Target, a bacterial polymerase beta nucleotidyltransferase domain-containing protein: MERIYEEIAKIGRRNRVQKIVLFGSRARNTNHEKSDIDIAVYGCDDFEQFQHEVEEQTWTLLQYDIIDMEQDGISEELKQEIKKDGVILYEKI

Starting nanobody, numbered sequentially along the chain: QVQLQESGGGLVQPGGSLRLSCAASGSISRYKLLGWYRQPPGKQREWVATINRADFTRYADSVKGRFAISRDNAKNTVYLQMNDLKPEDTAVYYCNAAVRYDESWGQGTQVTVSS

Here is the predicted structure of the unmutated complex.
């Protein structure tokens, strides 16, 4: 898993995103082996390109649930989950 | 699941080249990882090369710079170009296609590198 998180971080840097946060069962350590990789991305200008690169270039068979935190309608429950349990994978200095 | 059929194996002298093909019975574009593995005589199967959906490739150290994996989605075929072949490359070569919860293997094709 750490290699995959490093790959995601490199893609984030290349796409000039502000931050990437792991959430969900993997962030809480309640996941099973085949659980999805849930990530939230902040400050991403071209979300489609970022999503495409993560899904196509990373060396895992696991599925992603990638949330663009700049979109409207992000639930308060999701924001609170990320605040409580989120693990930062990448943050722009 | 797709069925995979390898071809292009054979007997070749050291320094020679072979191109292996892996024909799929259906679309290979649905698989995230396509790869080649080999089983040398009396040894366990070992990884050779993998190509992902973005056409990025990875190779085992023993074949890097000599082998090239590629694919043609329109023909549902995966290739392994094998150059500068050595006796230690002698093995049965297997094609593999993988996506979450779905993995397929070919029957294998023999490659023998010998004087």
């Amino acid at each position: 898993m750490e290699r995959i998180y490093e790959e995601i971080a490199k893609i984030g840097r290349r796409n000039r995103v502000q931050k990437i946060v792991l959430f969900g069962s993997r962030a809480r350590n309640t996941n099973h082996e085949k659980s999805d990789i849930d990530i939230a991305v902040y400050g991403c200008d071209d979300f489609e390109q970022f999503q495409h690169e993560v899904e196509e270039q990373t060396w895992t068979l696991l599925q992603y649930d990638i949330i663009d935190m700049e979109q409207d309608g992000i639930s308060e429950e999701l924001k609170q989950e990320i605040k409580k349990d989120g693990v930062i994978l990448y943050e722009k200095i | 699941q797709v069925q995979l059929q390898e071809s292009g194996g054979g007997l070749v002298q050291p320094g020679g080249s072979l191109r292996l093909s892996c024909a799929a019975s259906g679309s290979i574009s649905r698989y995230k990882l396509l790869g080649w593995y080999r089983q040398p005589p009396g040894k366990q199967r070992e990884w050779v090369a993998t190509i992902n959906r973005a056409d990025f490739t990875r190779y085992a150290d023993s074949v890097k710079g000599r082998f090239a994996i590629s694919r043609d989605n329109a023909k549902n075929t995966v290739y392994l170009q094998m150059n500068d072949l050595k006796p230690e490359d002698t093995a049965v070569y297997y094609c593999n296609a993988a996506v979450r919860y779905d993995e397929s293997w070919g029957q294998g094709t023999q490659v023998t590198v010998s004087s």

Every structure and every effect on binding described here is a computed prediction rather than a measurement.

Problem: Is it correct to say that the F56R mutant is predicted to outperform the starting nanobody in binding the target?

Solution: No, it is predicted to underperform. The binder's F56, in CDR2, rests against the target's Q57 and W59. With arginine there, the complex cannot be modelled reliably, so the new contacts are unknown. A flexible, charged chain may be a poor substitute for a flat ring on this uncharged patch.

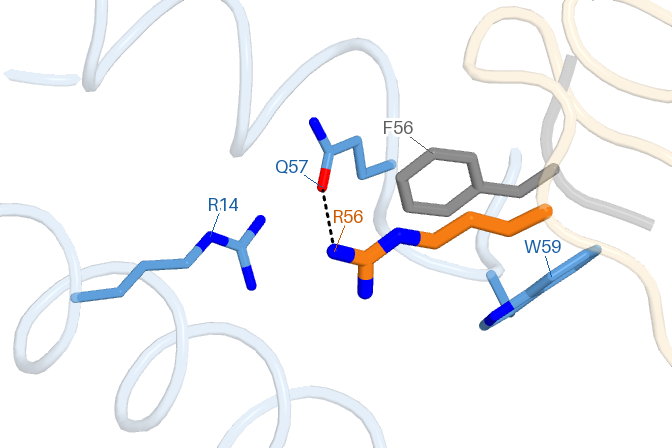
Close-up of F56R with the target's R14, Q57 and W59, showing the old side chain in gray, the new one in orange and target residues in blue. Only one of the repeated predictions is pictured each time, with dashes for its possible hydrogen bonds; the text counts only contacts that most of the models share.

Problem: Is R58Y predicted to be harmful or helpful to the complex?

Solution: Very harmful, by the prediction. The binder's R58, also in CDR2, forms a salt bridge with the target's E7 and lies against its W59, although the like charge of target R3 is close. The mutant has no dependable modelled arrangement. Tyrosine cannot form a salt bridge, which probably contributes to the loss.

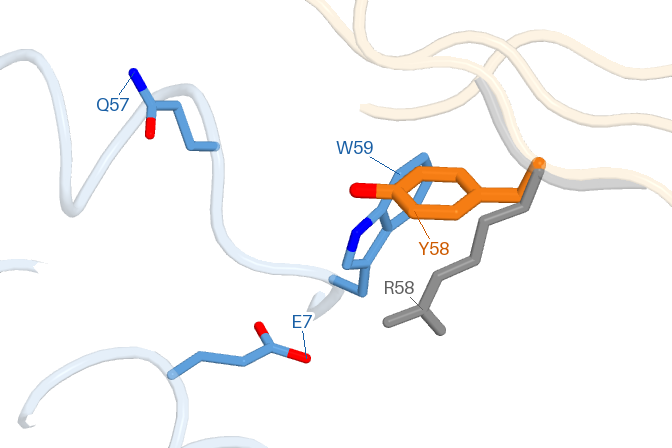
R58Y laid onto the earlier design's pose, with the target's E7, Q57 and W59.

Problem: The claim is that the N52L mutant is a better predicted binder than the starting nanobody. Agree or disagree?

Solution: Agree, it is predicted to bind far better. The binder's N52, in CDR2, hydrogen-bonds to the backbone of target Q57 and touches target W59. Leucine gives up that bond and nestles against both residues, which suggests that a well-fitted nonpolar group is worth more here.

The rest of the binder adjusts: K32 gains contact with target E56 and loses its side-on contact with T60, while L33 and A98 ease away from target W59 and L61, respectively. N52L is carried forward as the best design so far.

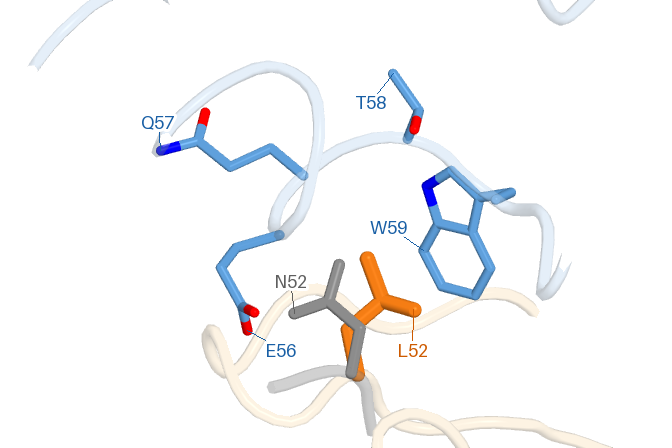
N52L with the target's E56, Q57, T58 and W59.

Problem: Should R53L be considered a predicted gain-of-binding substitution?

Solution: No, it loses a great deal of predicted binding. In the best design so far, R53 of CDR2 makes a salt bridge with the target's E56. Leucine still touches that glutamate but offers it neither a charge nor a hydrogen bond, so contact alone appears insufficient.

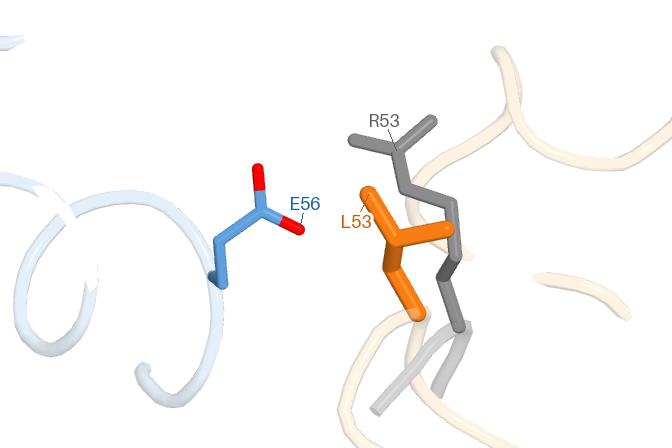
R53L with the target's E56.

Problem: Could you tell me whether the V99D mutant loses or gains predicted affinity relative to the best design so far?

Solution: Neither, as predicted affinity is about the same. The binder's V99, in CDR3, only grazes the target's L61, and aspartate does likewise. The position seems peripheral enough to accept a small charged group. The substitution is not kept.

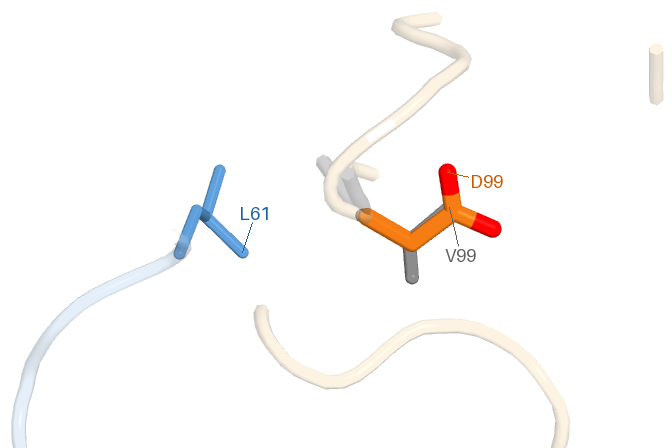
V99D with the target's L61.

Problem: What happens to predicted affinity when R58L is introduced into the binder?

Solution: Predicted affinity falls steeply. Arginine serves two target residues, pairing with E7 and leaning on W59. Leucine could in principle suit the tryptophan, but it cannot pair with the glutamate. The mutant is not placed on the target with any certainty, so this explanation remains an inference.

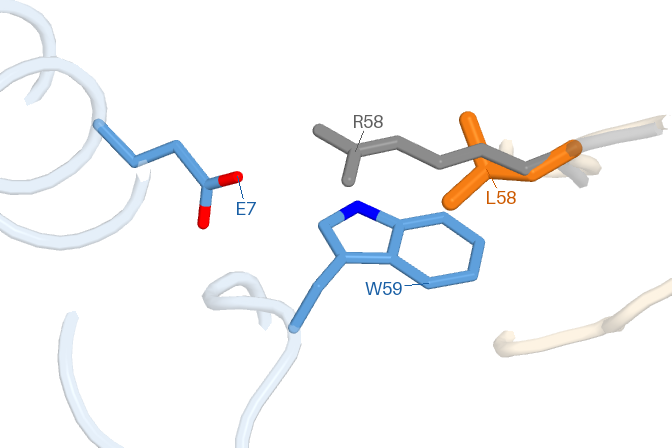
R58L laid onto the earlier design's pose, with the target's E7 and W59.

Problem: Is it correct to say that the V99S mutant is predicted to outperform the best design so far?

Solution: Correct, it is predicted to bind better. Serine, like valine, only brushes the target's L61, so the contacts do not explain the gain. A smaller, unbranched side chain may let CDR3 settle more comfortably. V99S joins N52L in the best design so far.

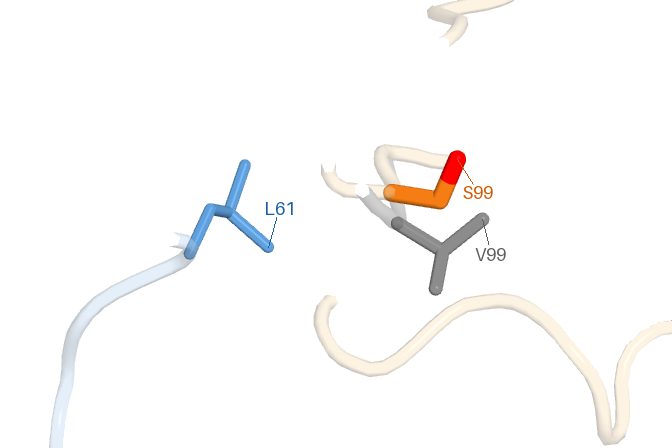
V99S with the target's L61.

Problem: Is L52I expected to harm or help the complex?

Solution: It is expected to do considerable harm. Isoleucine touches the target's Q57 and W59 just as leucine does, and the binder's L33 and W47 also come into contact with W59. These contacts give no clear reason for the drop. Isoleucine branches closer to the backbone, so the position may be sensitive to shape as well as hydrophobicity.

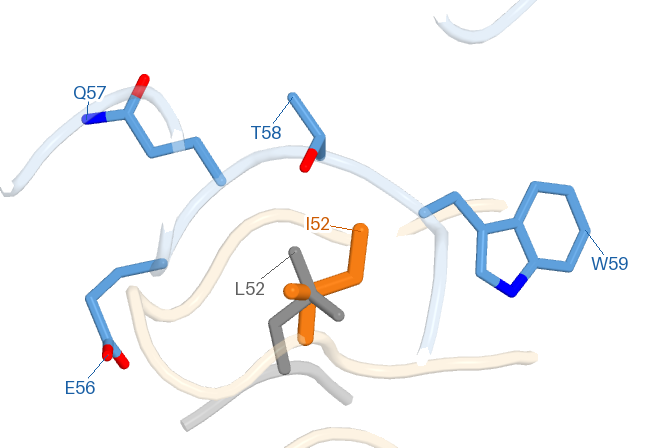
L52I with the target's E56, Q57, T58 and W59.

Problem: The claim is that the R53K mutant is a better predicted binder than the best design so far. Agree or disagree?

Solution: Disagree, it is predicted to bind far worse. Lysine keeps the positive charge and touches the target's E56, yet the salt bridge disappears. Arginine reaches farther and its guanidinium group can engage both oxygens of a carboxylate, so geometry probably matters along with charge.

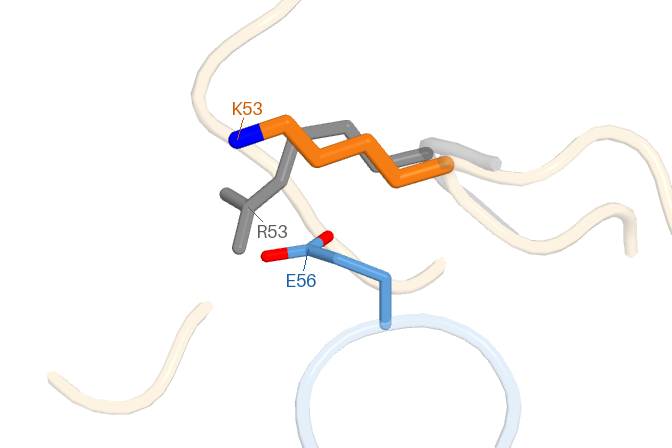
R53K with the target's E56.

Problem: Should R58P be counted as a predicted gain-of-binding substitution?

Solution: No, the predicted loss is large. Proline retains contact with the target's W59 but gives up the salt bridge to E7. The binder's L33 and W47 now meet target W59 and its A54 meets Q57, while its R100, in CDR3, loses a salt bridge to target D36. The added contacts apparently cannot replace the charge pairs, and proline may also strain the backbone.

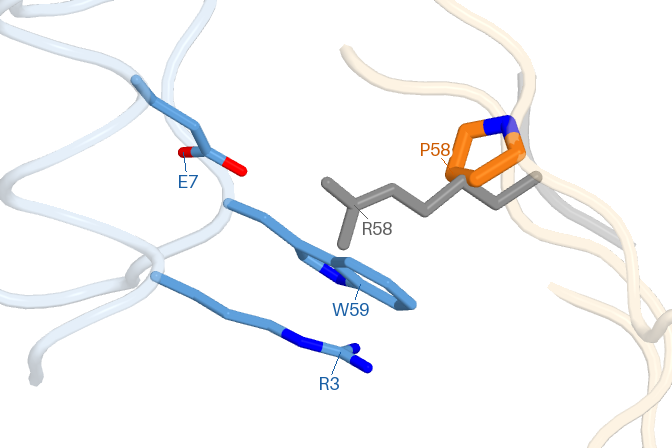
R58P with the target's R3, E7 and W59.

Problem: Could you tell me whether the A98M mutant loses or gains predicted affinity against the best design so far?

Solution: It shows neither gain nor loss in the prediction. The binder's A98, in CDR3, makes only glancing contact with the target's L61, whereas the longer methionine settles against it. The two nonpolar side chains are compatible, but the closer contact brings no evident benefit, and alanine stays.

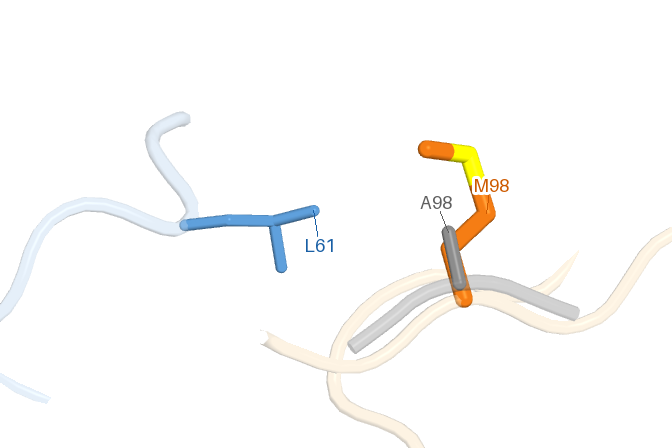
A98M with the target's L61.

Problem: What happens to predicted affinity when F56V is introduced?

Solution: Predicted affinity falls. In the best design so far, the binder's F56 lies against the target's Q57. Valine loses that contact and touches target W59 instead. Its short, branched side chain probably cannot cover the glutamine as the phenyl ring does.

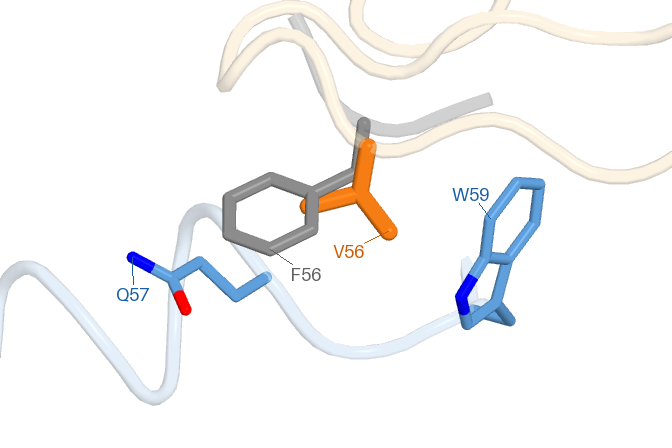
F56V with the target's Q57 and W59.

Problem: Is it correct to say that the R58E mutant is predicted to outperform the best design so far?

Solution: Incorrect, it is predicted to underperform. Glutamate keeps the contact with the target's W59 and changes salt-bridge partners, from target E7 to R3. Having a charged partner may be why this loss is milder than with tyrosine, leucine or proline. Arginine paired with E7 is still preferred.

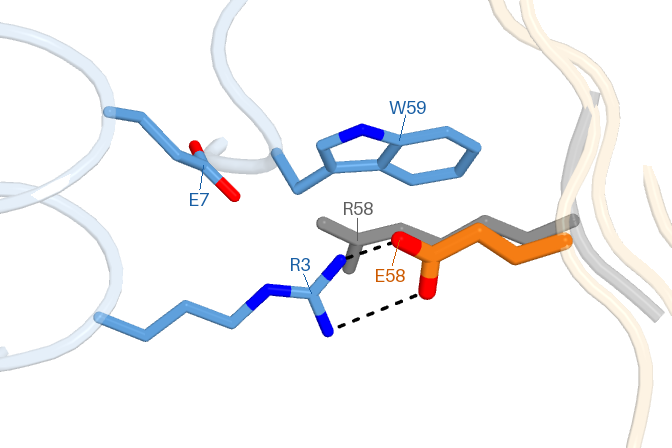
R58E with the target's R3, E7 and W59.

Problem: Is L52K predicted to be harmful or helpful to the complex?

Solution: It is predicted to be strongly harmful. The binder's L52 fits against the target's Q57 and W59, whereas the lysine mutant yields no trustworthy model of the complex. A long chain ending in a charge plausibly suits this close, uncharged contact poorly.

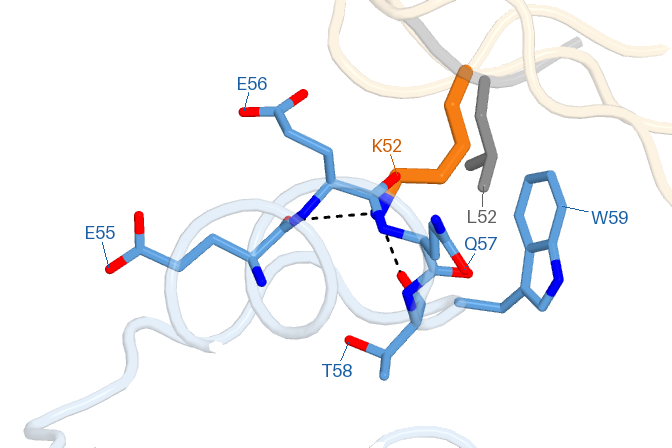
L52K with the target's E55, E56, Q57, T58 and W59.

Problem: The claim is that the A98I mutant is a better predicted binder than the best design so far. Agree or disagree?

Solution: Disagree, it is predicted to bind worse. Despite its size, isoleucine only skims the target's L61, as alanine does, and the binder's R100 loses its salt bridge with target D36. Since methionine is tolerated, the trouble may be branching near the backbone, which could shift CDR3.

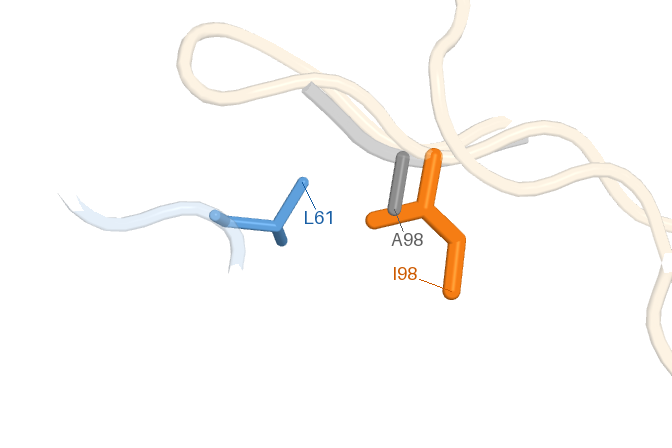
A98I with the target's L61.

Problem: Should L52R be considered a predicted gain-of-binding substitution?

Solution: No, predicted binding drops sharply. Arginine replaces the leucine that sits against the target's Q57 and W59, and the mutant's placement is too uncertain to read contacts from. Together with lysine, it suggests that long, positive side chains are unsuitable here, even with acidic target residues nearby.

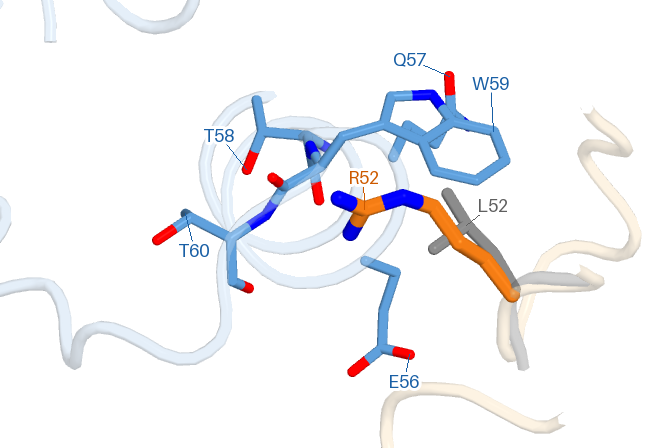
L52R laid onto the earlier design's pose, with the target's E56, Q57, T58, W59 and T60.

Problem: Could you tell me whether the S99F mutant loses or gains predicted affinity relative to the best design so far?

Solution: It loses much of its predicted affinity. Phenylalanine has no more than serine's marginal contact with the target's L61, but its surroundings change. The binder's A98 gains contact with L61 and its Y101 with target K34, while its K32 leaves L61 and its R100 loses the salt bridge to target D36. The bulky ring probably rearranges CDR3 at the expense of more useful interactions.

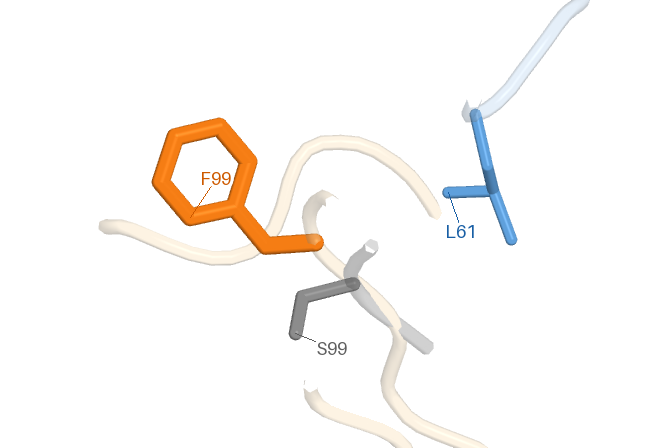
S99F with the target's L61.

Problem: What happens to predicted affinity when R53Y is introduced?

Solution: Predicted affinity falls a long way. Tyrosine cannot reproduce arginine's salt bridge with the target's E56, and no convincing bound arrangement emerges. As with leucine and lysine at this position, losing that pairing is the likely cause.

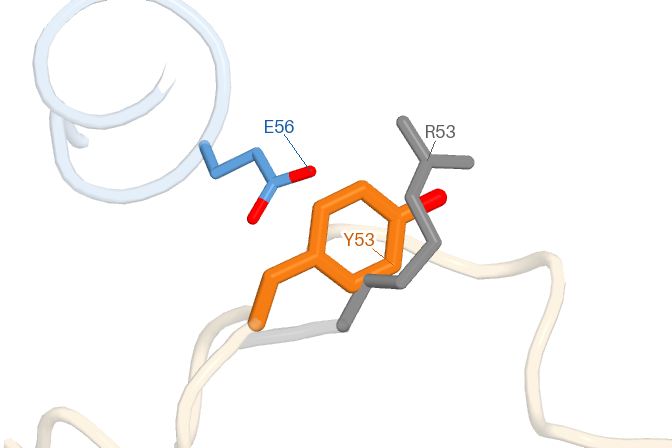
R53Y with the target's E56.

Problem: Is it correct to say that the F56W mutant is predicted to outperform the best design so far?

Solution: Incorrect, it is predicted to underperform by a wide margin. Tryptophan lies against the target's Q57 just as phenylalanine does, so the contacts leave the loss unexplained. With arginine and valine also faring worse, the site may favor the particular size and shape of a phenyl ring.

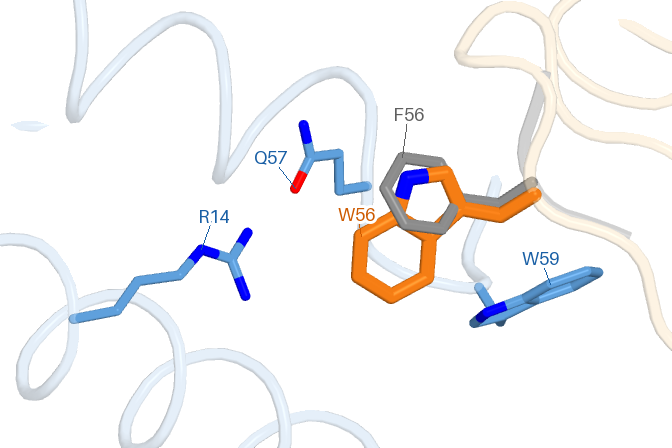
F56W with the target's R14, Q57 and W59.

The best design overall carries N52L and V99S. It is predicted to bind far better than the starting nanobody, with moderate confidence in the modelled interface.

Final sequence: QVQLQESGGGLVQPGGSLRLSCAASGSISRYKLLGWYRQPPGKQREWVATILRADFTRYADSVKGRFAISRDNAKNTVYLQMNDLKPEDTAVYYCNAASRYDESWGQGTQVTVSS

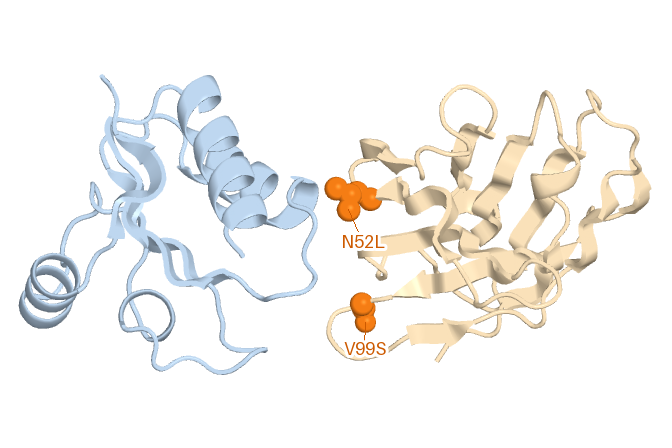
The whole final complex, with the target in pale blue, the binder in pale orange and the side chains that differ from the start as orange spheres.

The predictions favor a binder that covers the target's Q57 and W59 with closely fitted nonpolar groups and meets the surrounding acidic residues with arginines. In CDR2, that means leucine at 52, phenylalanine at 56, R53 paired with target E56, and R58 paired with target E7 while lying against W59. In CDR3, R100 pairs with target D36 and hydrogen-bonds to Q63. In CDR1, K32 hydrogen-bonds to the backbone of target E55, T58 and T60, and L33 touches target L61. These last three binder positions are never substituted, so their importance is inferred from contacts.

At the edge of the interface, the predictions favor a small serine at binder position 99 and accept alanine or methionine at 98. They disfavor positive charge at 52 or 56, isoleucine at 52 or 98, a bulky ring at 99, and every tested replacement of R53 or R58. Even similar residues, such as isoleucine for leucine, lysine for arginine or tryptophan for phenylalanine, carry large predicted costs in CDR2, where the target appears to want the right shape as much as the right chemistry.